Biochemist: The target is an aspartyl protease from an archaeon of the TACK group, and the binder is a nanobody. What are the two chains, and how do they sit together?

The target: MLEPLIRENDMGKTMITIKLYGPSGTAELESLVDTGVTFTKISRSLASKIGLKPKRNILTQVATGEFVSRSAGTLEGELEGVKDLIPVVIGEDHEPAVIGYTTLEILGFKVNPITEKLESTHAVEY
The starting nanobody: QVQLVESGGGLVQAGDSLRLSCAASGRTFSSYNMGWFRQALGKEREFVAVISASGGSTYYTDSVKGRFTISRDNAKNTVYLQMNSLKPEDTAVYYCARLTERHGYWDNLESAFDYWGQGTQVTVSS

A model of the two together, with the target as the first chain:
């Protein structure tokens, strides 16, 4: 039995799992949905495991407003059958992973600001 | 509809201090991160410092850390750059700029800033 890729945790908060495709392998990234974060952050060890070698550096604000400099790259991400290139930043292994809002938008989802649940922006066919 | 005007530049000797000001016009100054850039003759314009909208977070390029301090006074719509222990290498036109994004790639950081002042010349003689 496969785990659902969009689920609720014990507190009713939406969790998503996205599939990441790197040059040297694939991985799954599960996190709470956090629209206060621009970029999906993956750990240094996960990036190394799937073969992502980031080629750029980025100055970015975290949710608290603090400026940080991080390594940055792109890789293919997939959620609910939608696959596209997503921007990622590299965090240290002790930092929690997070799925940022740009990844959700690229993959065709948004967070309802009232319910805090994911909504598809894809057309629905009968 | 934002106008930025720098002042406080001049000719000083190595080891001197100088304080630059950037007066901003327009609404919503306190909603935006602000930065300083500089351009030496014959060189590309380079990042110096950035300050968060609230003034609670800053980031500096390595060559100015410990010598320069960016600050802001939101009641006066003004950003400051205090420059201590000036060196001949600090000679440049200094620009104030508004950061519209919460991020910018280091290899193209200027593109994350949407309004620029006219600049003020700082010349540090040996």
């Amino acid at each position: 039995m496969l785990e659902p890729l969009i689920r609720e945790n014990d507190m009713g908060k939406t969790m998503i799992t996205i599939k990441l495709y790197g040059p040297s392998g694939t991985a799954e990234l599960e996190s709470l949905v956090d629209t206060g974060v621009t970029f999906t952050k993956i750990s240094r060890s996960l990036a190394s495991k799937i073969g992502l070698k980031p080629k750029r550096n980025i100055l970015t604000q975290v949710a608290t407003g603090e400026f940080v400099s991080r390594s940055a790259g792109t890789l293919e991400g997939e959620l609910e059958g939608v696959k596209d290139l997503i921007p990622v930043v590299i965090g240290e292994d002790h930092e929690p992973a997070v799925i940022g809002y740009t990844t959700l938008e690229i993959l065709g989802f948004k967070v309802n600001p009232i319910t805090e649940k994911l909504e598809s922006t894809h057309a629905v066919e009968y | 509809q934002v106008q930025l005007v720098e002042s406080g530049g001049g000719l000083v000797q190595a080891g001197d201090s100088l304080r630059l000001s950037c007066a901003a016009s327009g609404r919503t100054f306190s909603s935006y991160n602000m930065g300083w850039f500089r351009q030496a003759l014959g060189k590309e314009r380079e990042f110096v410092a950035v300050i968060s909208a609230s003034g609670g977070s800053t980031y500096y390029t390595d060559s100015v850390k410990g010598r320069f301090t960016i600050s802001r006074d939101n009641a006066k719509n003004t950003v400051y750059l205090q420059m201590n222990s000036l060196k001949p290498e600090d000679t440049a036109v200094y620009y104030c700029a508004r950061l519209t994004e919460r991020h910018g790639y280091w290899d193209n950081l200027e593109s994350a800033f949407d309004y620029w002042g006219q600049g003020t010349q700082v010349t540090v003689s040996s």

Structural biologist: Structures and binding verdicts alike are computed here; nothing has been measured. Residues are counted straight along each chain, not by an antibody scheme. The nanobody's CDR3 does most of the work. Backbone at its R102, G104 and W106 hydrogen-bonds with backbone at the target's Q61, L59 and N57. Around that, binder H103 lies on target F39, I58 and T60, binder Y105 on target R56 and I58, and binder D107 forms a salt bridge with target R56. Binder N33, V50, Y59 and L99 gather around target F67. This is the first template.

Biochemist: Take S57T+T58D, two neighbours in CDR2. How does that mutant do?

Structural biologist: A large predicted loss. In the template, S57's side chain hydrogen-bonds to the backbone of target F67, while T58 only grazes that residue. T57 bonds to the backbone of target G65 instead, and the whole pose shifts: binder L99 leaves F67 and W106 leaves S69. The new charge at D58 may not suit the aromatic F67, but the two replacements can't be separated.

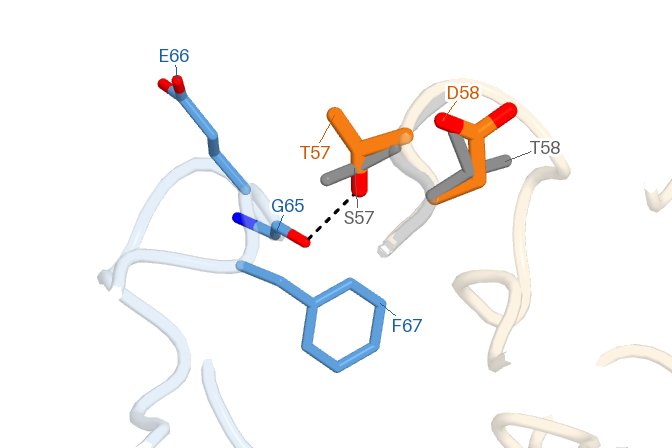
S57T and T58D near target G65, E66 and F67, old side chains in gray, new ones in orange and target residues in blue, with the old binder laid onto the new pose. Only one of the repeated predictions is pictured each time, with dashes for its possible hydrogen bonds; the discussion ignores those that don't recur across predictions.

Biochemist: And N33S, in CDR1?

Structural biologist: Computed binding goes down sharply. N33 hydrogen-bonds to target Q61 and rests against F67; S33 keeps the bond but loses F67, probably because serine is shorter. The pose moves too. Binder R102 loses its contacts with Q61 and H103 loses F39, while new contacts from W106 to T60 and L109 to L59 don't compensate.

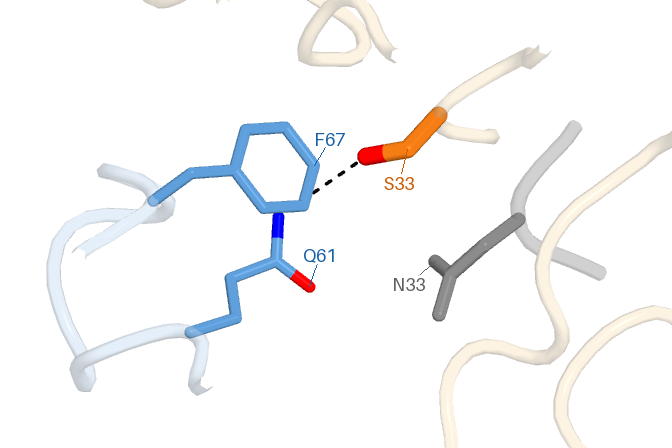
N33S beside target Q61 and F67.

Biochemist: Next is Y59N+W106I, one replacement in CDR2 and one in CDR3.

Structural biologist: The predicted effect is strongly negative. Y59 covers target L59, F67 and S69. W106 touches N57, I58, L59 and S69, with a hydrogen bond to S69 besides its backbone bond to N57. The mutant has no reliably predicted placement, so there are no new contacts to read. Losing the aromatic ring at 59 may hurt, though the shares are unknown.

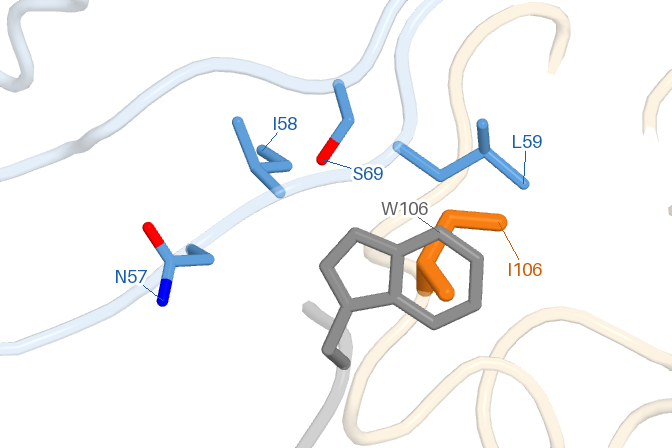
W106I near target N57, I58, L59 and S69, with the mutant laid onto the earlier design's pose.

Biochemist: What about S52E+Y59D, both in CDR2?

Structural biologist: Again a large predicted loss, and again without a trustworthy pose. S52 merely skims target Q61, G65 and F67, whereas Y59 makes the broad contact just described. Aspartate is small and charged, a plausible poor substitute for an aromatic ring against L59 and F67. S52E could contribute as well.

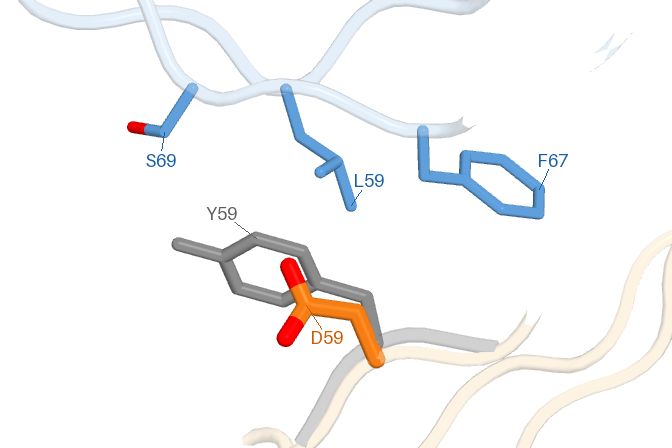
Y59D near target L59, F67 and S69, with the mutant laid onto the earlier design's pose.

Biochemist: I51L+H103L puts a leucine in CDR2 and another in CDR3. Does the template accept them?

Structural biologist: No, computed binding drops a long way. I51 has little contact with the target, just an edge of F67, while H103 sits on F39, I58 and T60. The model can't place this mutant with confidence, and the template's contacts don't explain the size of the drop.

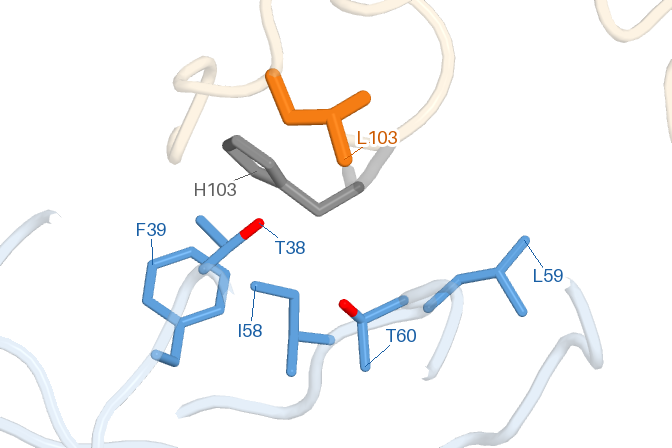
H103L near target T38, F39, I58, L59 and T60, with the mutant laid onto the earlier design's pose.

Biochemist: Now a single replacement in CDR3, Y105H.

Structural biologist: One change, and a large predicted loss. Y105 lies against target R56 and I58. Histidine is still aromatic but smaller and more polar, so it may cover I58 less well. That remains a guess, since the mutant's pose is uncertain.

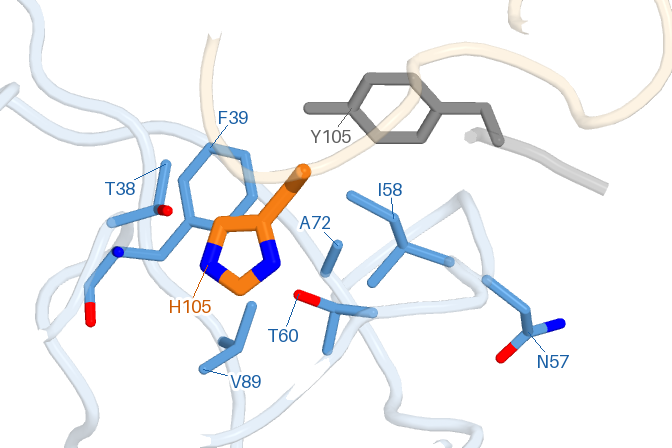
Y105H near target T38, F39, N57, I58, T60, A72 and V89, with the mutant laid onto the earlier design's pose.

Biochemist: And Y105N at the same position?

Structural biologist: The predicted effect is strongly negative here too. N105 makes no lasting contact with the target, and its neighbours suffer: binder H103 loses I58 and W106 loses S69. A small polar side chain probably can't replace tyrosine's broad ring.

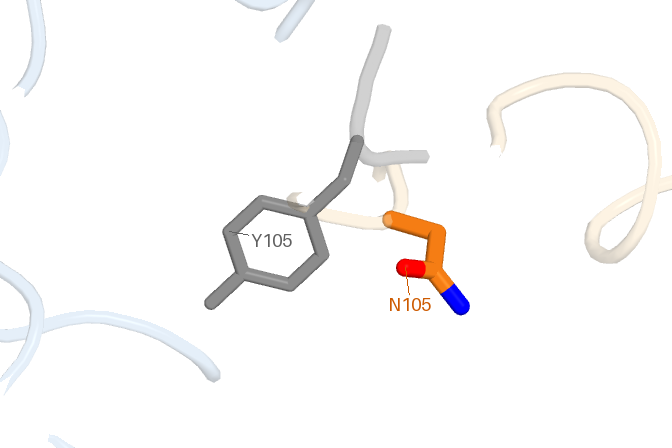
Y105N with the old binder laid onto the new pose; no target residue is close enough to be drawn.

Biochemist: Then S57I+W106Y, in CDR2 and CDR3.

Structural biologist: Computed binding falls heavily, with no dependable pose. Isoleucine's side chain can't make the hydrogen bond that S57 gives the backbone of target F67, which may be part of the problem. W106Y keeps an aromatic ring over N57, I58, L59 and S69, yet its own effect can't be isolated.

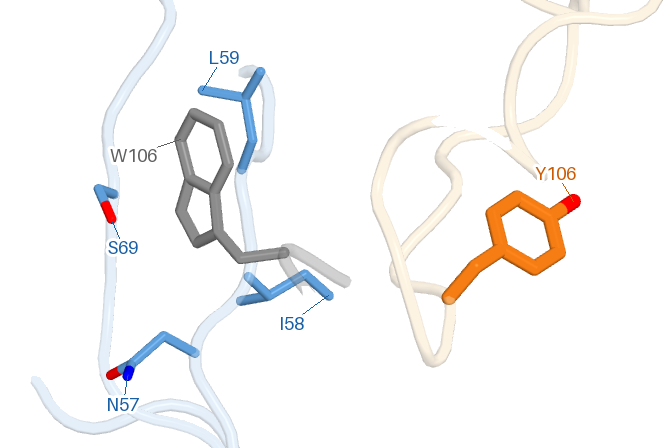
W106Y near target N57, I58, L59 and S69, with the mutant laid onto the earlier design's pose.

Biochemist: How does I51D+T58I fare, both in CDR2?

Structural biologist: It brings another large predicted loss. Both original residues just reach target F67, so few contacts were at stake. A charge at 51 facing an aromatic residue could be unfavourable, but the mutant's placement is unclear and the replacements came together.

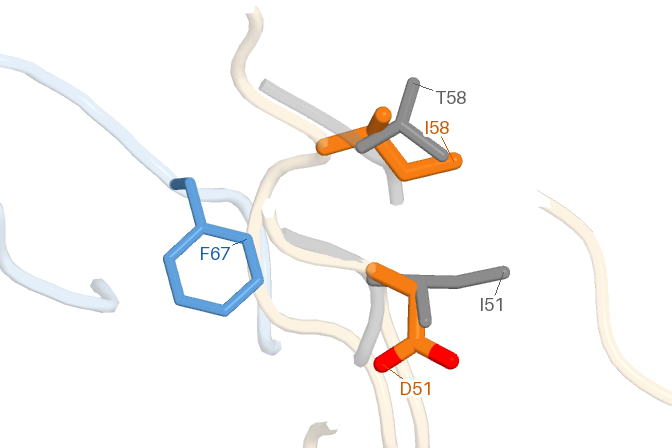
I51D and T58I near target F67, with the mutant laid onto the earlier design's pose.

Biochemist: V50N+Y105S changes CDR2 and CDR3 together. What is predicted?

Structural biologist: A steep loss, once more without a confident pose. V50 rests on target F67 and Y105 on R56 and I58. Both replacements put a polar side chain where a greasier one sat, a likely handicap, though V50N's own part is unknown.

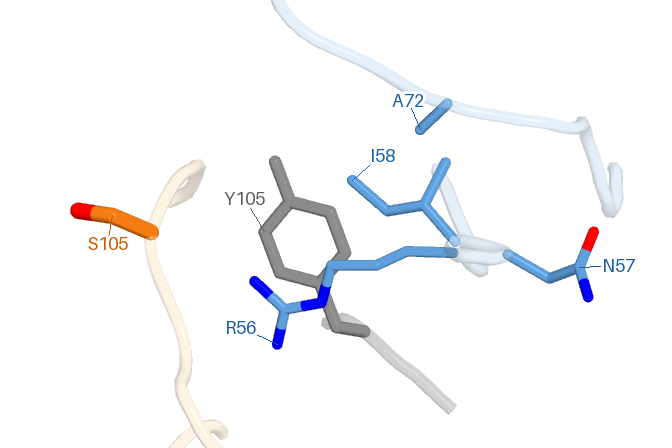
Y105S near target R56, N57, I58 and A72, with the mutant laid onto the earlier design's pose.

Biochemist: Next, H103E+W106L, both in CDR3.

Structural biologist: A clear predicted gain, so both replacements join the template. E103 keeps the contacts with target F39, I58 and T60, reaches T38, and adds side-chain hydrogen bonds to T60 and to the backbone of T38 and F39. L106 keeps the backbone bond to N57 and the contacts with N57, I58 and L59, but gives up S69. Glutamate's extra bonds probably help, though the pair was never split. Elsewhere binder S57 gains E66, L109 gains L59, and R102 keeps only its backbone bond to Q61.

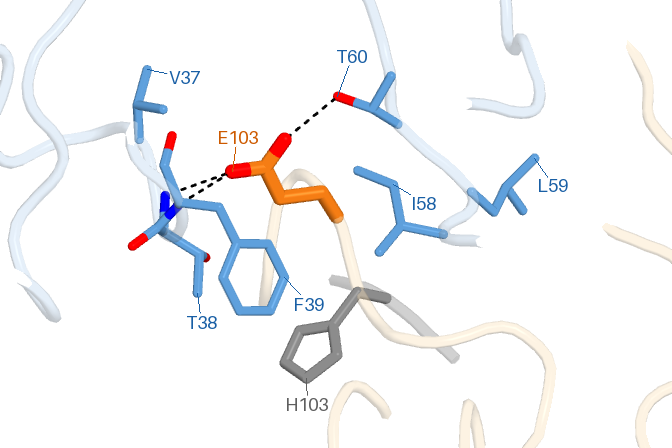
H103E near target V37, T38, F39, I58, L59 and T60.

Biochemist: On that template, G104K?

Structural biologist: Computed binding goes up again, and K104 is carried forward with E103 and L106. The backbone bond to target L59 is unchanged, and the lysine side chain shows no contact of its own. E103 even loses I58. The contacts don't explain this gain.

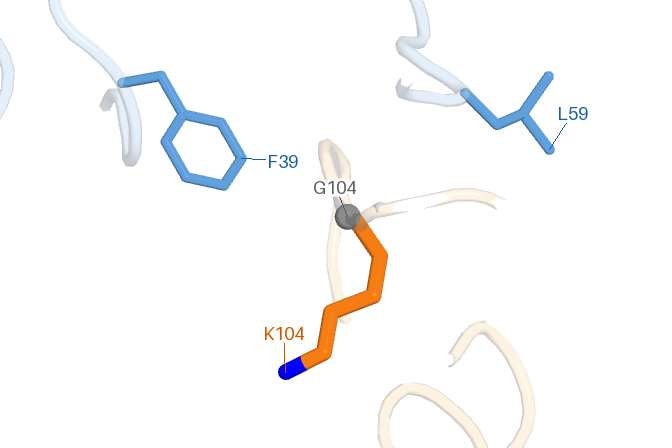
G104K near target F39 and L59.

Biochemist: And L106N?

Structural biologist: A predicted loss, though not among the largest. N106 keeps the backbone bond to target N57 and still touches N57 and I58. It trades leucine's packing on L59 for a side-chain hydrogen bond to L59's backbone. A polar group probably suits this greasy spot less well.

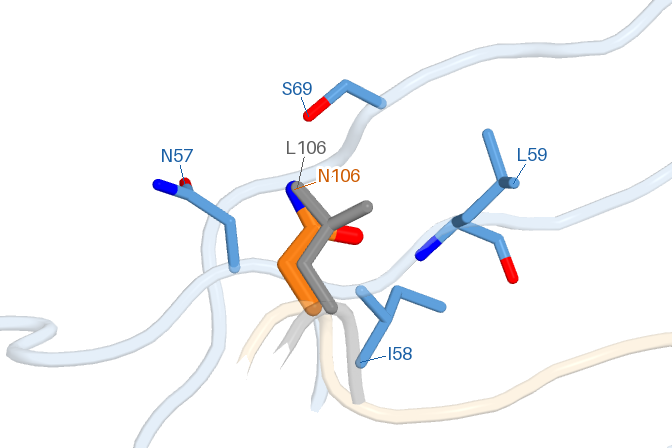
L106N near target N57, I58, L59 and S69.

Biochemist: L109I, at the far end of CDR3?

Structural biologist: Practically no predicted change, so the template stays. I109 rests on target L59 just as L109 does, and the two side chains are alike in size and greasiness. Binder Y59 loses its contact with F67, without visible cost.

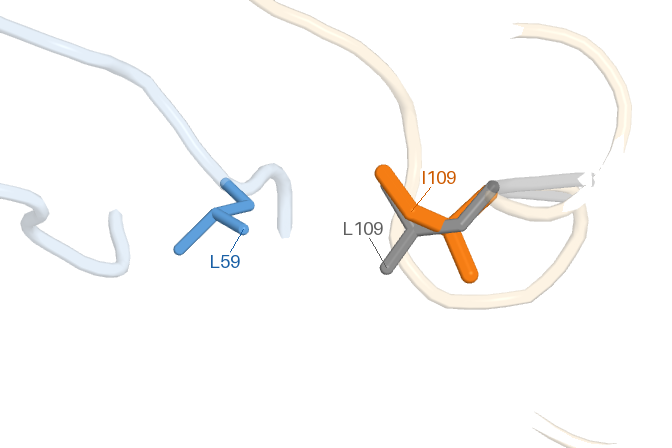
L109I beside target L59.

Biochemist: What happens with R102I+E103I, side by side in CDR3?

Structural biologist: The predicted effect is strongly negative. I103 still packs against target T38, F39, I58 and T60, but isoleucine can't replace glutamate's side-chain hydrogen bonds, a likely cause. I102 keeps the backbone bond to Q61 and adds one from its backbone to T60. L106 loses I58. R102I's share is unresolved.

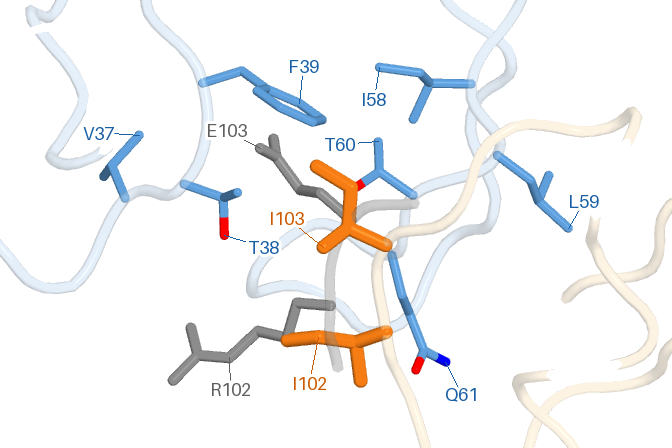
R102I and E103I near target V37, T38, F39, I58, L59, T60 and Q61.

Biochemist: K104I+Y105D, also neighbours in CDR3?

Structural biologist: A large predicted loss. In this template Y105 touches target F39 as well as R56 and I58. D105 gains a salt bridge with R56 but gives up F39, while I104 adds packing on L59. Over in CDR2, S57 switches its bond from F67's backbone to G65's, and L99 leaves F67. Losing tyrosine's ring probably matters more than the new charge pair gives back.

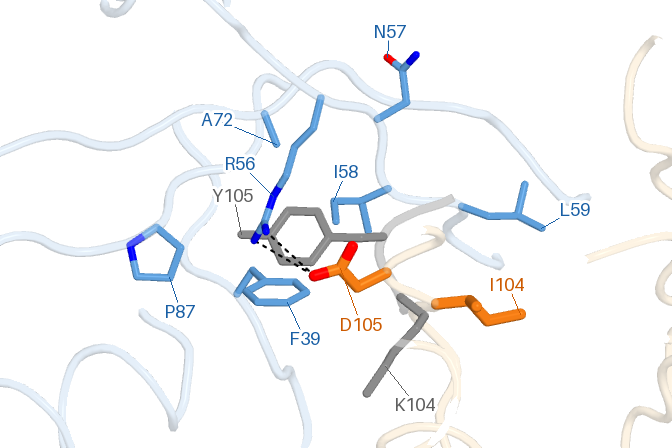
K104I and Y105D near target F39, R56, N57, I58, L59, A72 and P87.

Biochemist: Back in CDR2, Y59F?

Structural biologist: Computed binding holds level, and the template is kept. F59 covers target L59, F67 and S69 exactly as Y59 does. The ring seems to matter here, and the hydroxyl very little.

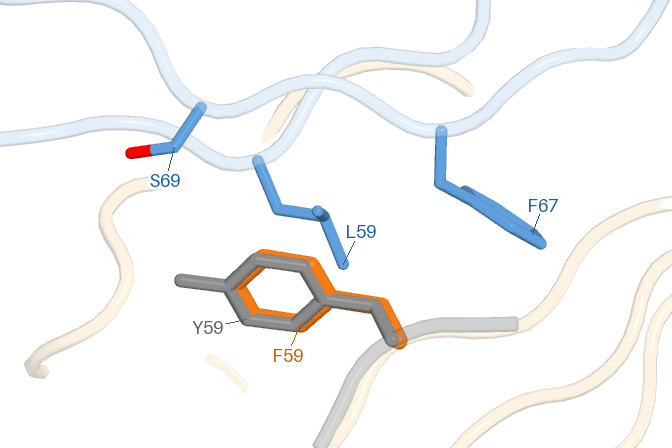
Y59F near target L59, F67 and S69.

Biochemist: And Y105D alone, with K104 kept?

Structural biologist: The loss is again large, so Y105D is enough to cause one without K104I. D105 pairs with target R56, but binder D107 loses its own salt bridge there, so the charge gain cancels out. Contact with F39 goes, and L106 leaves I58.

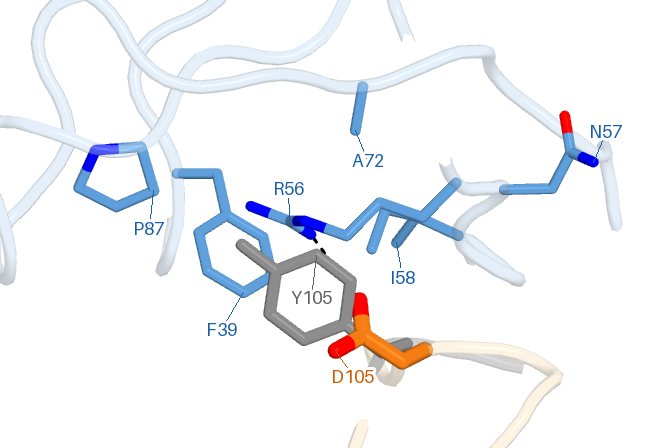
Y105D near target F39, R56, N57, I58, A72 and P87.

Biochemist: Which design stands at the end?

Structural biologist: The template carrying H103E+G104K+W106L, predicted to be far better than the start.

The final nanobody: QVQLVESGGGLVQAGDSLRLSCAASGRTFSSYNMGWFRQALGKEREFVAVISASGGSTYYTDSVKGRFTISRDNAKNTVYLQMNSLKPEDTAVYYCARLTEREKYLDNLESAFDYWGQGTQVTVSS

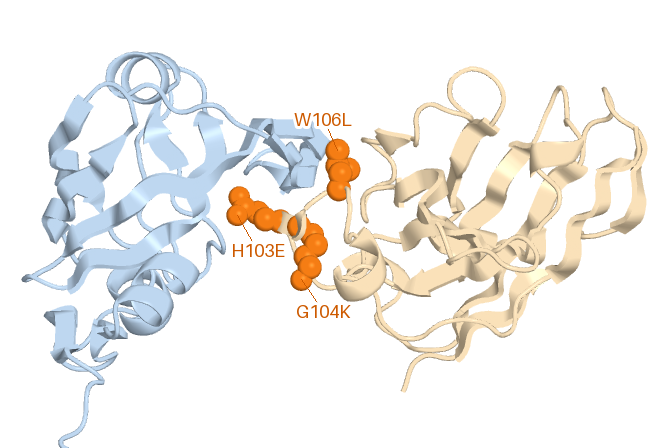
The whole final complex, target in pale blue and binder in pale orange, with the side chains that differ from the start as orange spheres.

Biochemist: So what does this target want from a binder?

Structural biologist: The predictions favor a CDR3 whose backbone pairs with target N57, L59 and Q61, though mutants that keep this pairing can still lose badly. Position 105 wants tyrosine: histidine, asparagine and aspartate each cost a lot alone, so avoid small polar or acidic side chains there, even one that reaches R56. At 103, glutamate looks best for its hydrogen bonds around T38, F39 and T60, although every replacement there came with another.

At 106, leucine is favored over asparagine; its advantage over tryptophan is tied up with H103E. Lysine beats glycine at 104, for reasons the contacts don't show. Position 109 takes leucine or isoleucine equally.

Around F67, keep asparagine at 33, since serine loses heavily, and an aromatic ring at 59, where tyrosine and phenylalanine are level. Serine at 57 and valine at 50 look worth keeping, but their replacements were only tried in pairs. D107's salt bridge with R56 was never tested directly. Whether any of these designs really binds is still unknown.